Substitutions in an antibody Fv against a WYL domain-containing protein

The target was a WYL domain-containing protein from Geomicrobium: MIGYVLQHSLSSGKPVSIIYEAKDGILSQRRVTVRRMDENTALVWCHYKRAVRTLKIANILSAEKQKEYA

The starting Fv, numbered sequentially along each chain: VH: QVQLVQSGAEVKKPGASVKVSCKASGYTFGFSEINWVRQAPGQGLEWMGWILPNSGDKNYAQKVQGRVTMTADTSTSTAYMDLRSLRSDDTAVYYCARLDYGDEDKPAEGMDVWGQGTTVTVSS VL: DIVMTQTPLSLSVTPGQPASISCKSSQSLEISDGIAFLYWYLQKPGQPPQLLIYEVSNRASGVPDRFSGSGSGTDFTLKISRVEAEDVGIYYCMQEYRQGYTFGQGTKVEIK

All structures and outcomes here were computed, and none was confirmed by experiment.

The thing to know about heavy-chain D103T is that it was predicted to strengthen binding. This CDR-H3 residue hydrogen-bonded to target Thr54 backbone to backbone, so threonine could keep the bond. Heavy-chain Pro107 now packed against target Arg53 and heavy-chain Ala108 gained a backbone bond to target Val52, while heavy-chain Glu104 stopped packing against target Lys23. The loop probably lay better along the target's strand. The mutant became the running best.

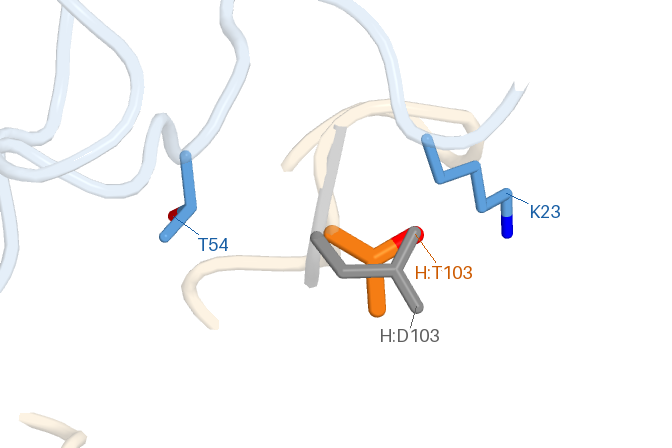
Heavy-chain D103T, with the old side chain in gray, the new one in orange, and target Lys23 and Thr54 in blue. Here and below, any dashes link polar atoms that lie close in one sampled model; the description keeps to bonds found in a majority of the models.

In terms of predicted binding, heavy-chain L52M was an improvement over the running best. In CDR-H2, leucine had only grazed target Met37, whereas the longer, flexible methionine brushed Arg36, Met37 and Asp38. Heavy-chain Asn54 and Ser55 let go of target Asp38, but heavy-chain Tyr101 gained a hydrogen bond to target Arg36 and light-chain Glu55 met target Val52, so the benefit may have been indirect. L52M was carried forward with D103T.

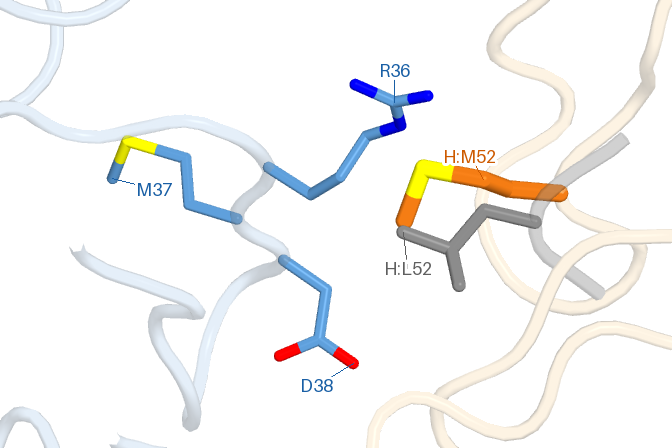
Heavy-chain L52M with target Arg36, Met37 and Asp38.

With heavy-chain E33I + light-chain I31L, binding was expected to fall far below the running best. The mutant could not be placed reliably on the target. Heavy-chain Glu33 had formed a salt bridge with target Arg36, while light-chain Ile31 had only skimmed target Trp45. Losing the charge pair was the likelier cause, though neither substitution was tried alone.

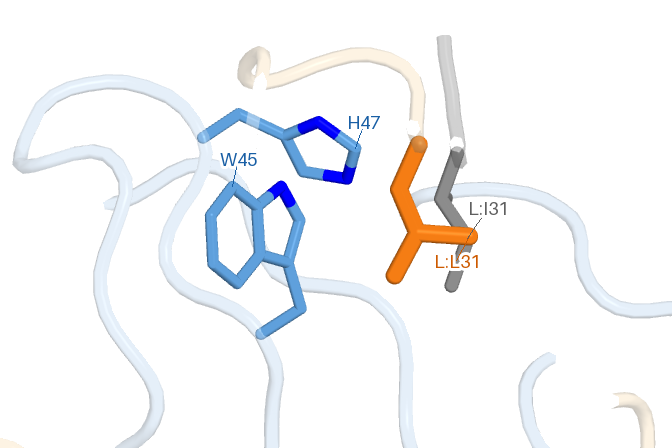
Light-chain I31L, overlaid on the earlier pose, with target Trp45 and His47.

Heavy-chain G102F + light-chain G34A was evaluated for binding, and the computed call was strongly unfavorable. The glycines had lightly touched target Thr54 and Arg50, respectively, and no dependable complex emerged without them. Added side chains may have crowded the interface or restricted the backbone of either loop.

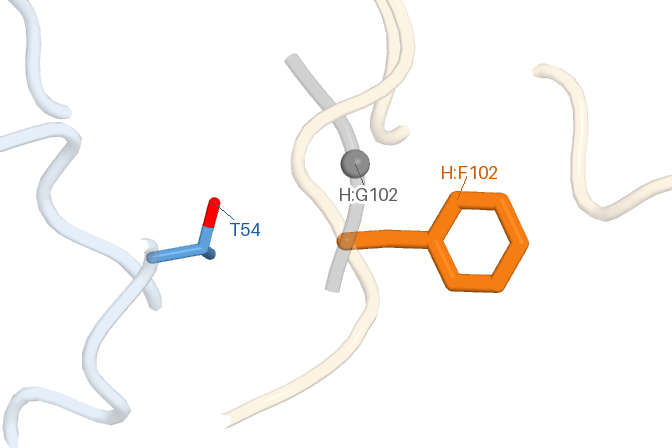
Heavy-chain G102F with target Thr54.

For heavy-chain E104Y + light-chain F37E, the predicted verdict was severely destabilizing for binding. Heavy-chain Glu104 had hydrogen-bonded to and leaned on target Tyr20, and light-chain Phe37 had nestled among target Arg35, Trp45 and Val52. The mutant's placement was uncertain. A carboxylate would suit that largely nonpolar patch poorly, but either substitution could have been responsible.

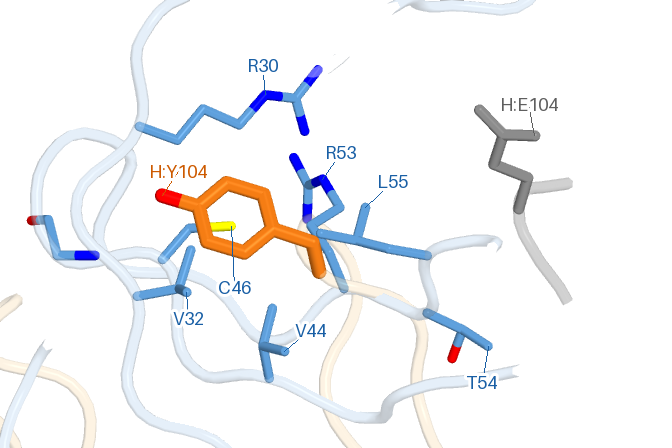
Heavy-chain E104Y, overlaid on the earlier pose, with target residues including Arg30, His47, Arg53 and Thr54.

So here was the deal with heavy-chain E104H + light-chain I35V: it was modelled to bind much worse. Histidine made a backbone hydrogen bond to target Arg53 but gave up the glutamate's hold on target Tyr20. Valine still rested on target Trp45, to which light-chain Asp33 gained a hydrogen bond. That cast suspicion on the histidine without isolating it.

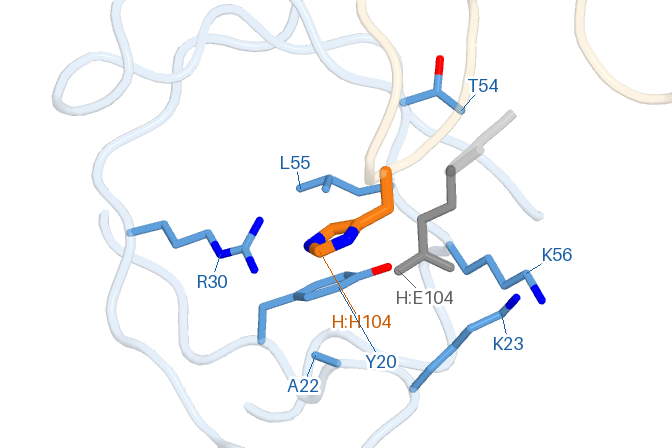
Heavy-chain E104H with target residues including Tyr20, Lys23 and Thr54.

The point about heavy-chain D105I is that it greatly weakened the predicted interaction. Aspartate had formed a salt bridge with Lys23 in a target loop, and isoleucine found no lasting partner. Light-chain Asp33 gained a bond to target Trp45 and light-chain Glu55 left target Val52, but the missing charge pair was the simplest explanation.

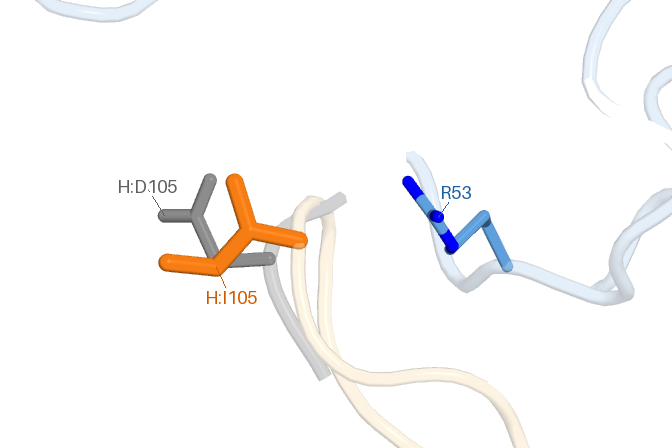
Heavy-chain D105I with target Arg53, the old binder overlaid on the new pose.

In computed binding, heavy-chain G102F + E104D was a long step backward from the running best. No trustworthy pose remained to show what became of the glycine's light contact with target Thr54 or the glutamate's bond to target Tyr20. Aspartate kept the charge with less reach, and phenylalanine added bulk, so either might have upset CDR-H3.

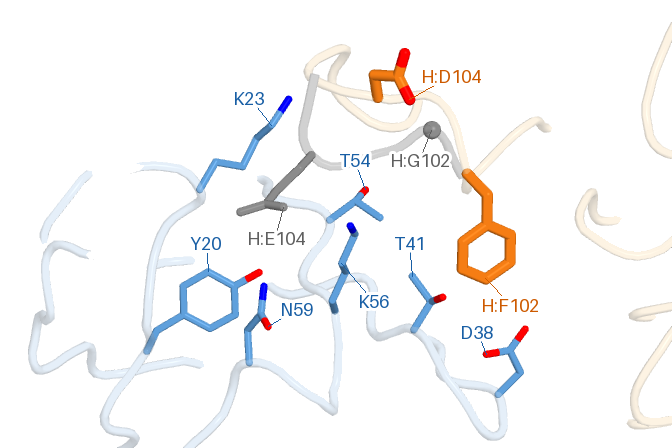
Heavy-chain G102F + E104D, overlaid on the earlier pose, with target residues including Tyr20, Lys23 and Thr54.

Once heavy-chain L99E was introduced, binding was expected to decrease sharply. Neither side chain held a stable target contact. Elsewhere, heavy-chain Tyr101 lost its bond to target Arg36, and light-chain Phe37 and Glu55 came off target Trp45 and Val52, respectively, although heavy-chain Met52 and Glu104 gained contacts. A charge at the base of CDR-H3 may have disturbed the packing that supported the loops.

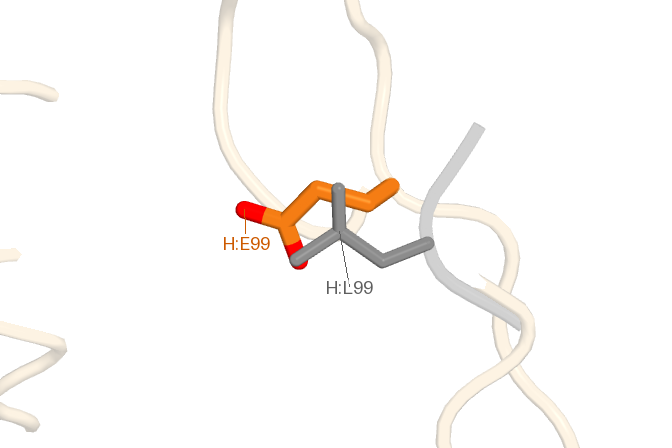
Heavy-chain L99E, with no target residue near enough to draw.

The call on heavy-chain M52H + light-chain I35W was highly unfavorable for predicted binding. Histidine packed against target Met37 and Asp38, tryptophan kept the contact with target Trp45, and heavy-chain Asn54 regained its bond to target Asp38. However, heavy-chain Phe31 withdrew from target Arg36 and Leu43, and light-chain Gln99 traded its bond to the target backbone at Leu10 for one at Arg35. Either ring may have shifted the fit.

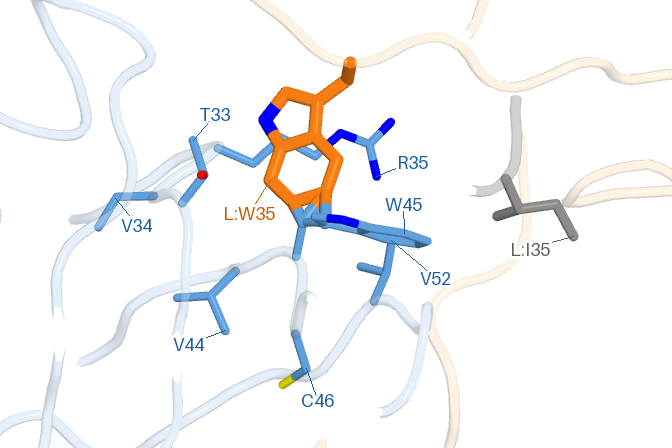
Light-chain I35W with target residues including Arg35, Trp45 and Val52, the old binder overlaid on the new pose.

The modelled verdict on heavy-chain Y101L was strongly destabilizing for binding. Leucine kept the packing against target Leu43 and the backbone bond to target Thr54, but lost the tyrosine's hydrogen bond and packing with target Arg36. Heavy-chain Phe31 also left that arginine, and light-chain Glu55 left target Val52. In this background, new contacts from heavy-chain Met52 and Glu104 apparently could not compensate.

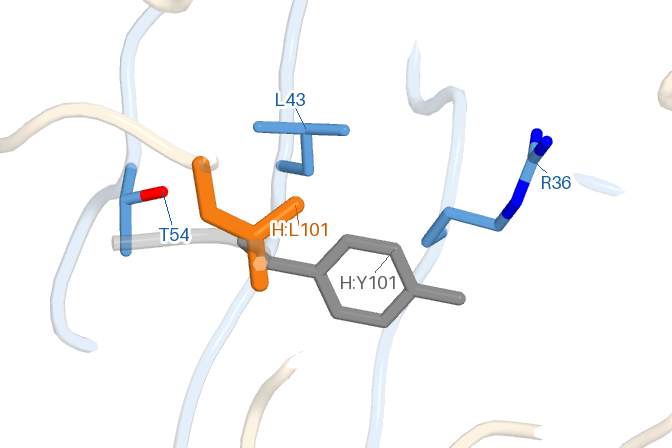
Heavy-chain Y101L with target Arg36, Leu43 and Thr54.

What mattered about heavy-chain E104Q + light-chain G34A was that it weakened predicted binding drastically. Glutamine could in principle have kept the glutamate's bond to target Tyr20, and the glycine had merely brushed target Arg50, yet the complex had no well-defined arrangement. The contacts did not explain this result.

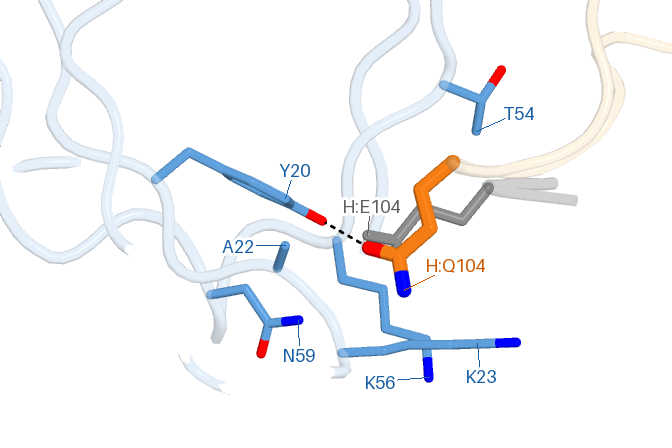
Heavy-chain E104Q with target residues including Tyr20, Lys23 and Lys56.

In terms of expected binding, light-chain F37Y was a major step backward. Phenylalanine had sat against target Arg35, Trp45 and Val52, and one added hydroxyl left the Fv without a convincing position. The ring's surroundings were probably too tight or too nonpolar for that group.

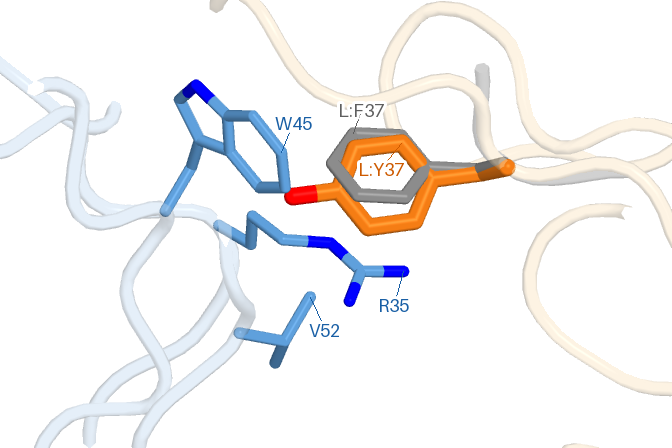
Light-chain F37Y, overlaid on the earlier pose, with target Arg35, Trp45 and Val52.

With heavy-chain Y101V + light-chain I35D, binding was expected to increase over the running best. Valine, like leucine earlier, kept target Leu43 and Thr54 and lost Arg36, so the tyrosine was not indispensable. Aspartate still lay against target Trp45 and added a salt bridge to target Arg50. Heavy-chain Met52 settled onto target Arg36, and heavy-chain Thr103 and Glu104 bonded to the target backbone at Thr54 and Lys23, while heavy-chain Phe31 left target Thr54 and light-chain Glu55 left target Val52. The new salt bridge was a plausible cause, as was valine's preference for an extended backbone, but neither was isolated. Both substitutions joined the running best.

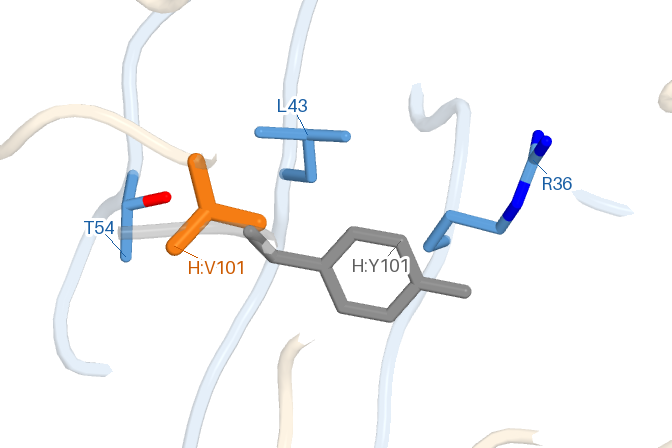
Heavy-chain Y101V with target Arg36, Leu43 and Thr54.

Light-chain E96D was assessed for binding, and the prediction was unfavorable. The shorter CDR-L3 side chain kept the salt bridges to target Arg35 and Arg36, and a backbone hydrogen bond to Arg35 appeared, but light-chain Gln99 no longer packed against target Arg36. Reaching the arginines with aspartate may have cost that neighboring fit, and glutamate was retained.

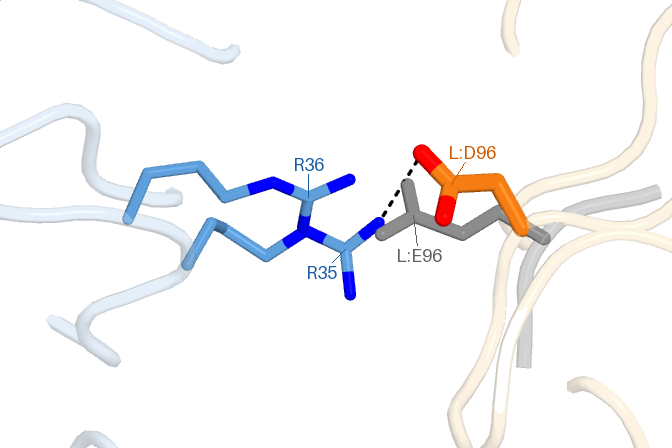
Light-chain E96D with target Arg35 and Arg36.

The story with light-chain D33V was that it was modelled to bind about as well as the running best. Aspartate and valine alike only grazed target Arg50, suggesting that this CDR-L1 charge contributed little here. The substitution was not kept.

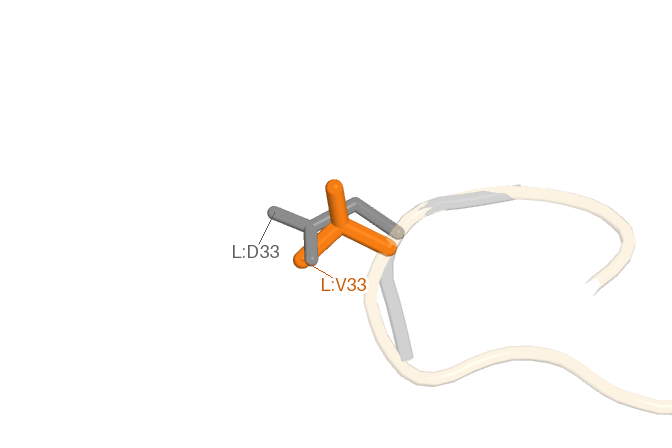
Light-chain D33V, with no target residue near enough to draw.

The best design overall carried heavy-chain L52M + Y101V + D103T and light-chain I35D, and was predicted, with a confidently modelled interface, to bind far better than the start: VH: QVQLVQSGAEVKKPGASVKVSCKASGYTFGFSEINWVRQAPGQGLEWMGWIMPNSGDKNYAQKVQGRVTMTADTSTSTAYMDLRSLRSDDTAVYYCARLDVGTEDKPAEGMDVWGQGTTVTVSS VL: DIVMTQTPLSLSVTPGQPASISCKSSQSLEISDGDAFLYWYLQKPGQPPQLLIYEVSNRASGVPDRFSGSGSGTDFTLKISRVEAEDVGIYYCMQEYRQGYTFGQGTKVEIK

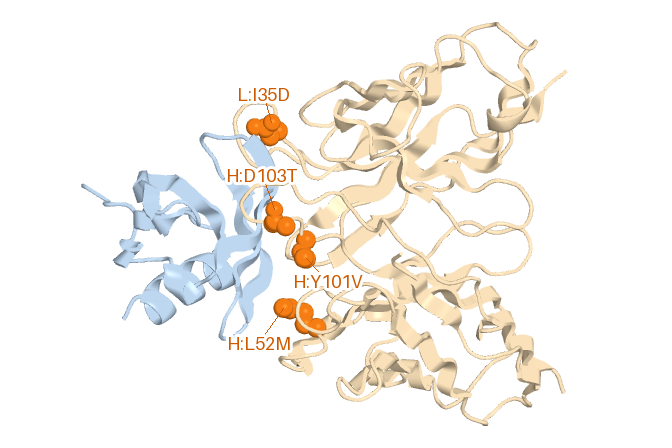
The final complex, with the target in pale blue, the binder in pale orange and the substituted side chains as orange spheres.

The predictions favored a binder that met this target's basic residues with well-placed acids: heavy-chain Glu33 for target Arg36, heavy-chain Asp105 for target Lys23, light-chain Asp35 for target Arg50, and light-chain Glu96, in preference to aspartate, for target Arg35 and Arg36. Nonpolar packing came from heavy-chain Phe31 across target Met37, Ala42 and Leu43, and from light-chain Ile31 and Phe37 at target Trp45. Heavy-chain Trp50 and a flexible Met52 lay against target Arg36, as did light-chain Gln99, with light-chain Tyr101 supplying a hydrogen bond.

In heavy-chain CDR-H3, the predictions favored backbone pairing with the target strand from Val52 to Thr54, with threonine at 103, glutamate at 104 reaching target Tyr20, and a hydrophobic residue at 101 against target Leu43. Valine there was supported only alongside light-chain Asp35.

The clearest things to avoid were a hydroxyl on light-chain Phe37, an acid at heavy-chain 99, a hydrophobic replacement for heavy-chain Asp105, and heavy-chain Y101L on its own. Replacing heavy-chain Glu33, Gly102 or Glu104 or light-chain Gly34, or putting rings at heavy-chain 52 and light-chain 35, also went with large predicted losses, though that evidence came only from paired substitutions.